# Helical minibinder replacements against a Bacillaceae metallophosphoesterase

The target is a metallophosphoesterase family protein from Bacillaceae.

Target sequence: MKRTLVISDIHGCYDEFVKLLYLAKYSPSEDQLILLGDYIDRGKDSKKVIEKVMELVSNGAIALRGNHDDWLLCFLADPEMTTSYLAEGVGGFNTLISYLGLDYLKKESKIQSVVKRMKKEYNSHIQFLLNLPYYHETKDYIFVHAGINPFISDWKTDISNLSWIRWDFINSPIRNVVQTVVFGHTTCRTIHNSNEIWLSDDKIGIDGACCFGGQLNCLEITDKEINQYHVSNDNWEGLNGSPMPRLSAV

Starting binder: DDDDDDDDDAYYKFELFERLEDKLFRKATKLGASMKEFQRAMRIVFRAYDAGIEALEELLKALD

Predicted complex (target, then binder):
């Protein structure tokens, strides 16, 4: 009789995330919380979100890995090959600000120095992200950041699609599994022109585009029904409000 | 100078970005590219994003 609560694509929206957990009356002893990934980037509070997610997982929540979480890991492992992470549209620089502070990043011009400091001071956060699974499977549901490859029986081995797939998954009937697939990554607004949760016969999309002024959605699954909660992002100021100092390779 | 017009442009810009990302990811997958190669290729999308909506639209046409 334990209800399941599902949240995705927090993208540094800490205040909305905490409000949503309160609104849903989340209780770790009575609820299974599942987080679908993309905790960081774009929003202002990525470090606080990761700290909260680590706390929730220590109390029994399941956290999955999104493509932005992988992007940070790739950037820290090979920053010269992954400079795309720092682009304004990705929002990775806002994650770095949340960890190291804007004043430090304005003064520091060497990308390798930034990476070294992140590895030294926040190894526990890096190891947490490295250990996140890409999916969680129950009898009736598959929880995943982006979706599954609908065209192959061995979808679990197609790792990049689990965090990156979009329209090949969304537009295709799911016939290679029996479960309903719950996913984020592609915003509900793009799918059905509403930030509200998208429900279909075989898929449930929950990404409300919170970091872009939409809403943070929570899907509630019980034995009898599906419900939803949300918190609107009333304080969104757009991506243009944040300065982006330059970092260089050496 | 209507705030509604600015919000519509921001959402449209993000929609163009998602379409371009999806196209590049599908092309990279079809060619057997690594995730690093895909992420490097995304730099062209982000340069277009910084340049604005017209650049994103031109890039989307070029990838068709």
């Amino acid at each position: 009789m334990k209800r399941t609560l599902v949240i995705s694509d927090i993208h540094g929206c800490y205040d909305e995330f905490v409000k949503l957990l309160y609104l849903a009356k989340y209780s770790p002893s009575e609820d299974q919380l599942i987080l679908l990934g993309d905790y960081i980037d774009r929003g202002k509070d990525s470090k606080k979100v990761i700290e909260k997610v680590m706390e929730l997982v220590s109390n029994g929540a399941i956290a999955l890995r999104g493509n932005h979480d992988d992007w940070l890991l790739c950037f820290l492992a090979d920053p010269e090959m992954t400079t795309s992470y720092l682009a304004e549209g990705v929002g990775g620089f806002n994650t770095l600000i949340s960890y190291l502070g804007l004043d430090y990043l304005k003064k520091e011009s060497k990308i390798q120095s930034v990476v070294k400091r992140m590895k030294k001071e926040y190894n526990s956060h890096i190891q947490f992200l490295l250990n996140l699974p890409y999916y969680h499977e129950t009898k009736d549901y598959i929880f995943v950041h982006a979706g599954i490859n609908p065209f192959i029986s061995d979808w679990k081995t197609d790792i990049s699609n689990l965090s990156w797939i979009r329209w090949d998954f969304i537009n295709s009937p799911i016939r290679n599994v029996v479960q309903t697939v719950v996913f984020g990554h592609t915003t509900c607004r793009t799918i059905h022109n509403s930030n509200e949760i998208w429900l279909s016969d075989d898929k449930i999309g929950i990404d409300g585009a919170c970091c872009f002024g939409g809403q943070l959605n929570c899907l509630e699954i019980t034995d009898k029904e599906i419900n939803q909660y949300h918190v609107s992002n009333d304080n969104w100021e757009g991506l243009n409000g944040s300065p982006m100092p330059r970092l260089s390779a050496v | 100078d209507d705030d509604d017009d600015d919000d519509d442009d921001a959402y449209y810009k993000f929609e163009l970005f998602e379409r371009l990302e999806d196209k590049l990811f599908r092309k990279a997958t079809k060619l057997g590219a690594s995730m690093k190669e895909f992420q490097r290729a995304m730099r062209i999308v982000f340069r277009a994003y910084d340049a604005g909506i017209e650049a994103l639209e031109e890039l989307l046409k070029a990838l068709d």

All structures and effects here come from computational prediction, and no binding was measured.

## Helix 2 and the target's Trp71 patch

Round 1, Q39L/R43I, is expected to enhance affinity greatly. The binder's Gln39 rests on target Trp71 and makes a backbone hydrogen bond with Ser84. Leu39 keeps both and also reaches the target's Cys74, Thr82 and Trp164. Binder Arg43 only grazes target Thr83 and Ser84, whereas Ile43 sits against Ser84. Nonpolar side chains probably suit this aromatic-rich patch better, though the credit cannot be divided between them. This design becomes the current lead.

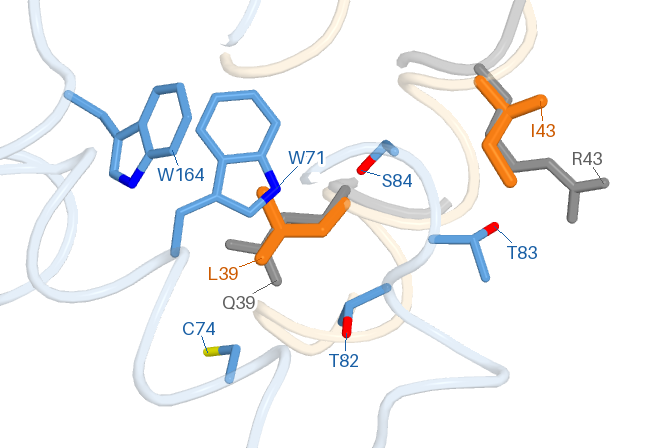
Q39L/R43I beside target Trp71, Cys74, Thr82, Ser84 and Trp164, with old side chains gray, new ones orange and target residues blue. Dashes in these pictures mark polar contacts in a single prediction; the discussion ignores those that don't recur across predictions.

In round 2, K36E/D50Y is computed to be unfavorable. Binder Lys36 forms a salt bridge with target Asp78 and lies against Met81, while Glu36 merely brushes Cys74 and Met81. Tyr50 removes a binder acid from beside target Glu88 but hardly engages it. The lost charge pair plausibly outweighs that relief.

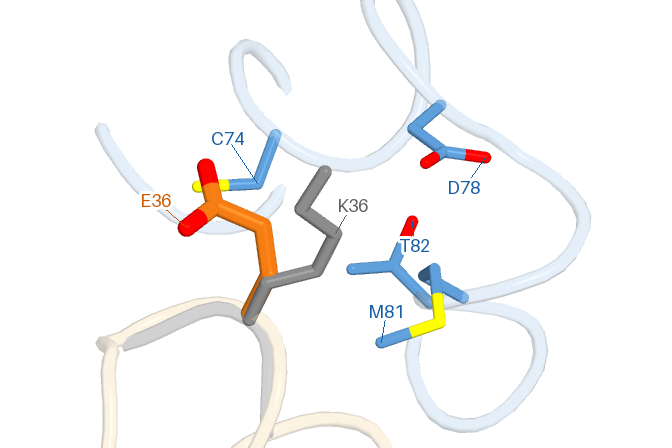
K36E near target Cys74, Asp78 and Met81.

## The face around target Arg166 and Trp164

Round 3 tries F17L/D22P, which is expected to reduce affinity sharply. The variant has no reliable docked structure, so only the old contacts can guide us. In helix 1, Phe17 skims target Arg42, and Asp22 lies against target Arg166 and Trp167. Proline cannot donate the backbone hydrogen bond a helix needs, making it the likelier culprit.

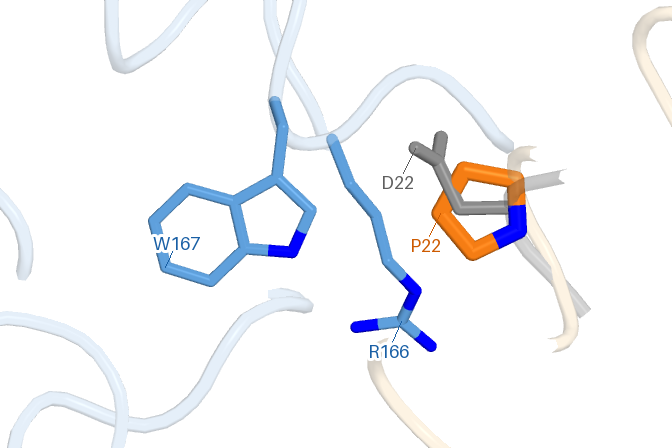
D22P, overlaid on the earlier pose, with target Arg166 and Trp167.

Y11D/F17L/F38H/F46V, in round 4, is computed to be highly unfavorable, and its placement is also uncertain. In the current lead, Tyr11 hydrogen-bonds to target Thr187 and Thr190, Phe38 leans on target Trp164, and Phe46 covers target Trp71, Ser84, Ala87, Gly89 and Val90. Shrinking these aromatics along with Phe17 probably strips away too much packing surface.

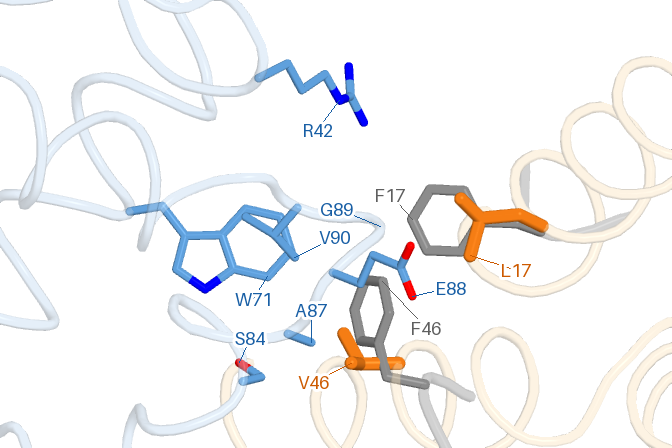
F46V and F17L, overlaid on the earlier pose, with target Arg42, Trp71, Ala87, Gly89 and Val90.

Round 5 brings E18L/F25S, and a large reduction in affinity is expected. No dependable pose emerges. Binder Glu18 had a salt bridge to target Arg166 and a hydrogen bond to Thr190, neither available to a leucine side chain. Serine, meanwhile, seems too small to replace the binder's Phe25 across target Ser160, Asn161 and Trp164.

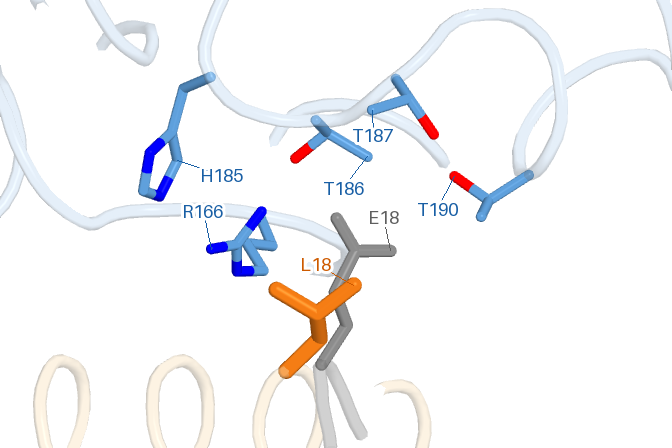
E18L near target Arg166, His185 and Thr190.

With F25W/L39F in round 6, affinity is expected to stay about the same. Binder Trp25 keeps the old contacts and adds a hydrogen bond to target Asn161. Binder Phe39 covers the same patch as leucine but loses the backbone bond to target Ser84, and the binder's Arg40 and Ile43 lose their packing. Gains and losses may cancel, and the current lead stays.

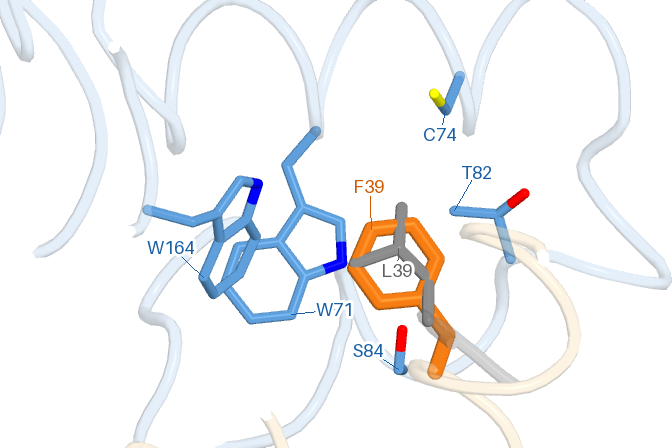
L39F among target Trp71, Cys74, Thr82 and Trp164.

## Helix 1 near target Phe212, and neighboring contacts

Round 7, Y11W/F17M, is computed to be favorable. The binder gives up Tyr11's hydrogen bonds, but Trp11 keeps target Arg189 and spreads over Thr187, Ala209 and Phe212. Flexible Met17 settles against target Gly89. Binder Glu18 loses its bond to target Thr190, so broader packing appears to be worth more here than these polar contacts. Both replacements enter the current lead.

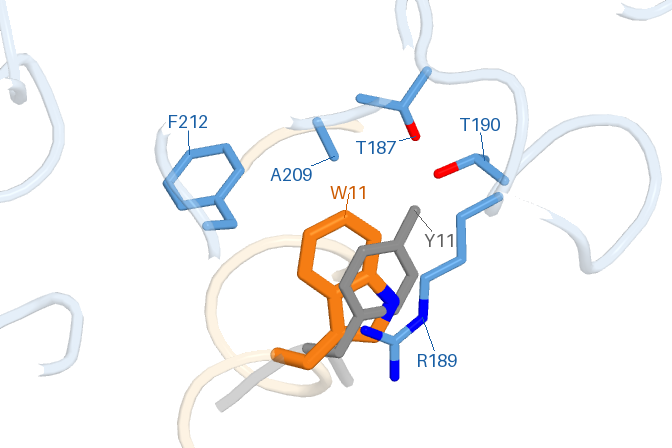
Y11W with target Thr187, Arg189, Thr190, Ala209 and Phe212.

For round 8, E18H/F25Y/K36Q/R40K is computed to be roughly neutral. Binder His18 still touches target Arg166 without the salt bridge, and Gln36 gives up the bridge to target Asp78. Binder Tyr25 adds hydrogen bonds to target Ser160 and Asn161, which may compensate, while Lys40 retains the contact with target Met81. Neither bridge looks indispensable, but nothing is carried forward.

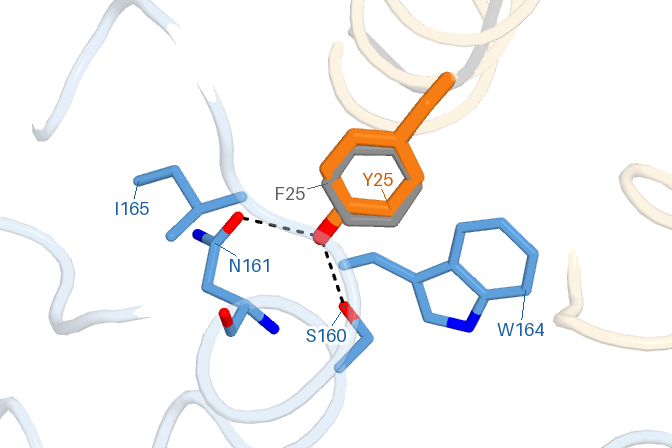
F25Y beside target Ser160, Asn161 and Trp164.

D22H/L39F/I43V/Y49K, in round 9, is expected to reduce affinity substantially. Binder His22 shifts from target Arg166 to Trp167, Phe39 again lacks the backbone bond to target Ser84, and Val43 touches target Thr83 and Ser84. Binder Lys49 gains a salt bridge with target Glu88, but Tyr49's packing on target Gly89 disappears, as does Met17's. Uncovering Gly89 and removing an acid from beside Arg166 could both contribute.

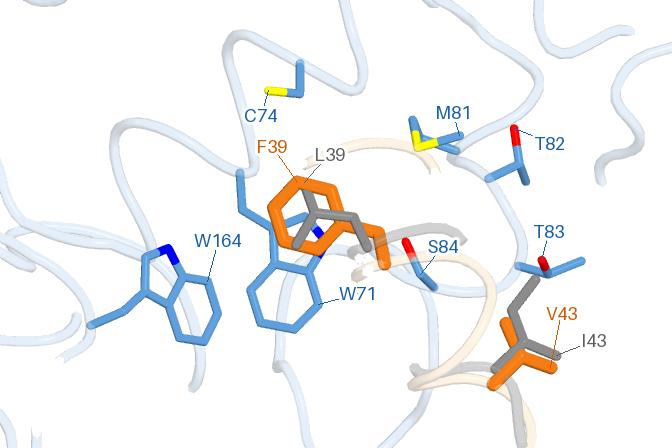
L39F and I43V near target Trp71, Met81, Thr83, Ser84 and Trp164.

Round 10 introduces E18F/R40P, which is computed to be unfavorable. Binder Phe18 trades the salt bridge with target Arg166 for packing against Arg166 and Phe212. Binder Pro40 still meets target Met81, but Lys36 loses its hold on target Asp78 and Met81. The proline may distort helix 2, adding to the cost of the missing charge pair.

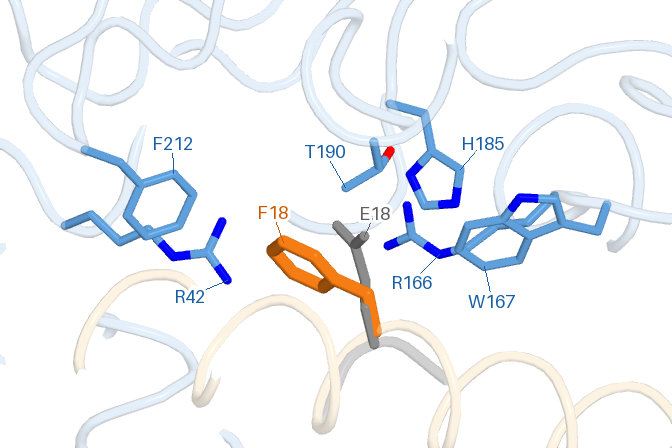
E18F with target Arg166 and Phe212.

Little change in affinity is expected from D7P/M17Q in round 11. Binder Asp7 only grazes target Trp236, and Pro7 has no lasting contact. Binder Gln17 stays against target Gly89 and hydrogen-bonds to its backbone, suggesting that a long polar side chain can stand in for methionine. The current lead is retained.

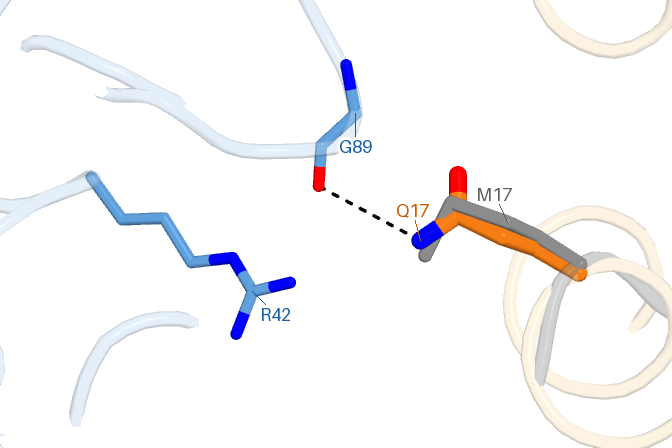
M17Q near target Arg42 and Gly89.

In round 12, D7M/F14V/M17S/R40V is computed to be strongly unfavorable. The binder cannot be placed with confidence. Its Asp7 was peripheral, but Phe14, Met17 and Arg40 rested on target Phe212, Gly89 and Met81, respectively. Their shorter replacements probably fall short of those partners.

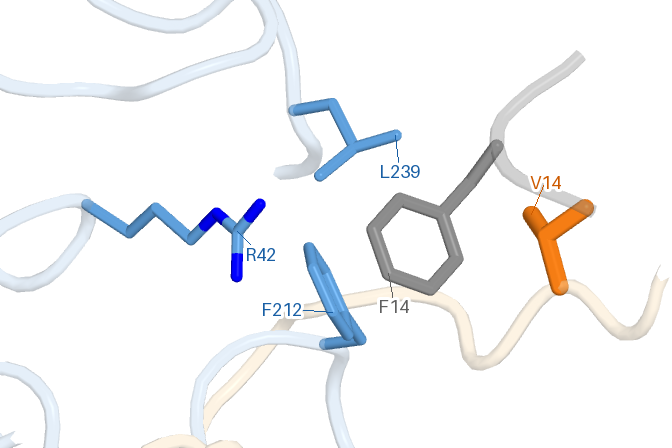
F14V, overlaid on the earlier pose, with target Arg42, Phe212 and Leu239.

## The Trp164 and Arg166 region

A steep reduction in affinity is expected for round 13, F14W/E21K/F25I/F38Y. There is no trustworthy pose to inspect. Binder Glu21 had packed against target Trp164 and paired with Arg166, which lysine would repel. Ile25 also removes a binder ring from target Trp164, while Trp14 and Tyr38 add bulk at the contacts with target Phe212 and Trp164. Any of these could contribute.

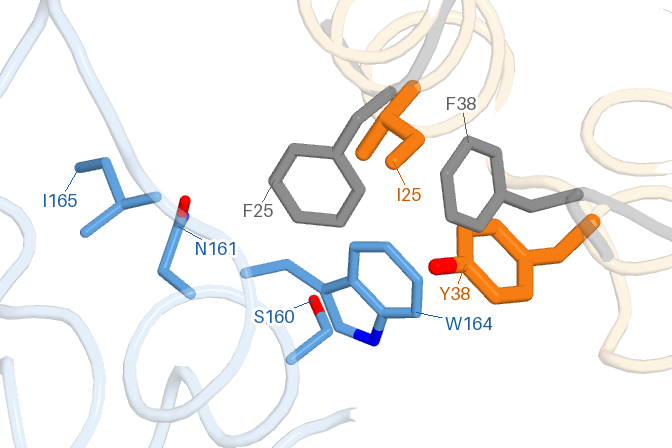
F25I and F38Y, overlaid on the earlier pose, with target Ser160, Asn161 and Trp164.

E21R/F46L, in round 14, is computed to be very unfavorable. Its docking is likewise unresolved. The binder again puts a positive charge where Glu21 paired with target Arg166, and Leu46 offers less surface than phenylalanine to the target's Trp71 and Val90 patch. Repulsion would fit both this round and the previous one.

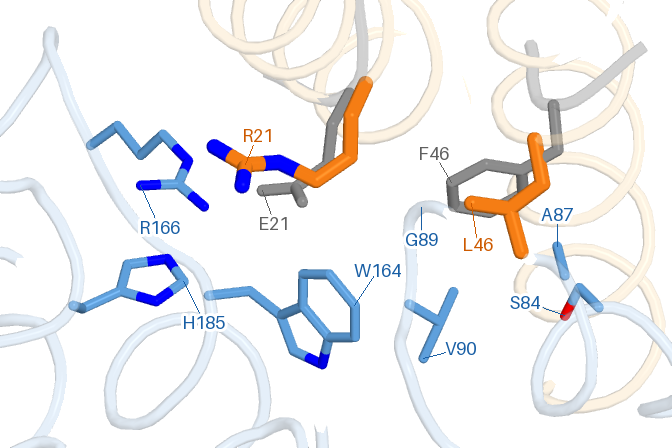
F46L and E21R, overlaid on the earlier pose, with target Gly89, Val90, Trp164 and Arg166.

Round 15 combines E18K/F25L/K36R/L39M and is expected to reduce affinity markedly. Binder Lys18 replaces a salt bridge with a like charge beside target Arg166, and Asp22 loses contact with that arginine. Binder Leu25 shifts from target Ser160 toward Ile165, and Met39 loses target Thr82 and Ser84. Binder Arg36 preserves the bridge to target Asp78, so the charge reversal and altered packing are more plausible causes.

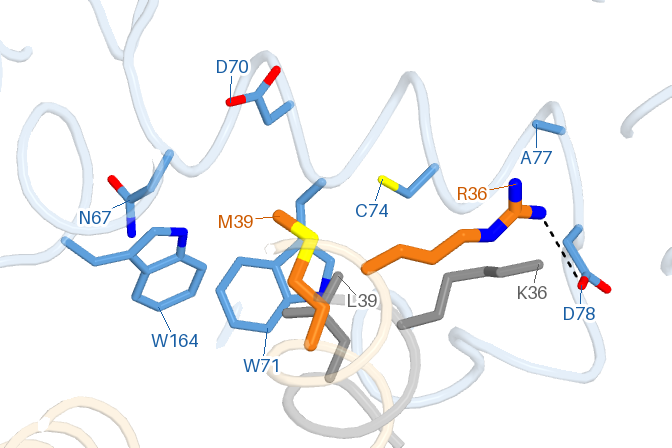
L39M and K36R near target Trp71, Cys74, Asp78 and Trp164.

## The polar rim and helix 2

In round 16, D7P/T29K/F46L/D50K is expected to enhance affinity. Binder Thr29 had no steady partner, whereas Lys29 forms a salt bridge with target Asp158 and a hydrogen bond with Ser160. Binder Lys50 removes the repulsion with target Glu88 and hydrogen-bonds to the backbone of Val250. Pro7 just brushes target Asn240, Leu46 keeps all of phenylalanine's partners, and the binder's Met42 now reaches target Trp71.

The lysines offer the clearest explanation, though neither is tested alone. Since Leu46 is tolerated here, E21R becomes the likelier cause of the loss in round 14. This variant becomes the current lead.

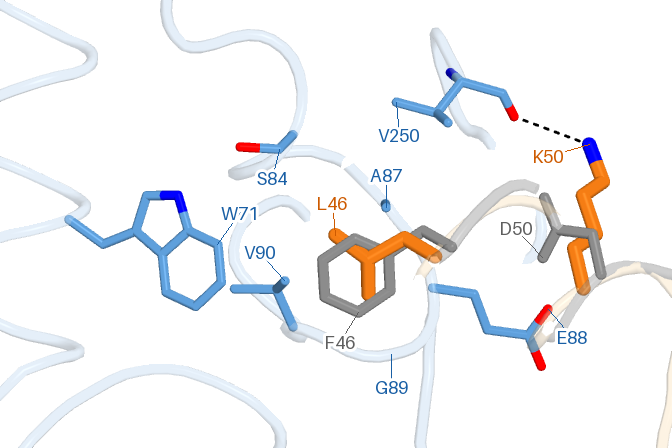
F46L and D50K with target Trp71, Glu88, Gly89, Val90 and Val250.

R26Y/K36N/F38Y/I43H, in round 17, is computed to be highly unfavorable. Binder Tyr26 and Asn36 lose the salt bridges to target Asp168 and Asp78. Binder Tyr38 stays on target Trp164 and His43 touches target Thr83 and Ser84, but Leu46 pulls away from target Ser84, Gly89 and Val90. Weaker charge pairing and looser helix 2 packing probably add up.

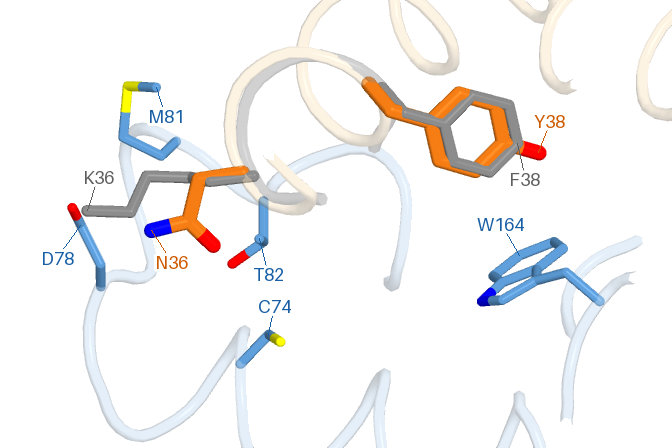
K36N and F38Y near target Asp78, Met81 and Trp164.

## What the target wants from a binder

The best design is the one from round 16, carrying D7P/Y11W/F17M/T29K/Q39L/R43I/F46L/D50K. Its interface is confidently predicted, and its affinity is expected to be much higher than that of the starting binder.

Final sequence: DDDDDDPDDAWYKFELMERLEDKLFRKAKKLGASMKEFLRAMIIVLRAYKAGIEALEELLKALD

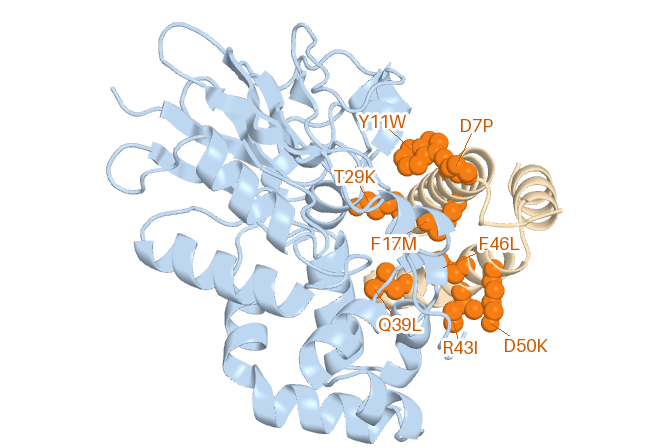
The whole final complex, with the target pale blue, the binder pale orange and side chains that differ from the start shown as orange spheres.

The predictions favor a nonpolar core over target Trp71 and Trp164: leucine at binder position 39, isoleucine at 43, leucine or phenylalanine at 46, and aromatic rings at 25 and 38. Toward target Phe212, they favor the binder's Trp11 and Phe14. Target Gly89 is best kept covered by binder Tyr49 and a long side chain, such as methionine or glutamine, at 17.

Around that core, the predictions favor matched charges. Binder acids at 18, 21 and 22 face target Arg166, although histidine at 18 is tolerated in one combination. Basic binder residues at 26, 29 and 36 pair with target Asp168, Asp158 and Asp78, and lysine at 50 avoids an acid beside target Glu88.

Because replacements always come in groups, the warnings are inferences. The predictions argue against positive charge at binder positions 18 or 21, acid at 36, proline within the contacting stretches of either helix, and small side chains in place of the large packing residues.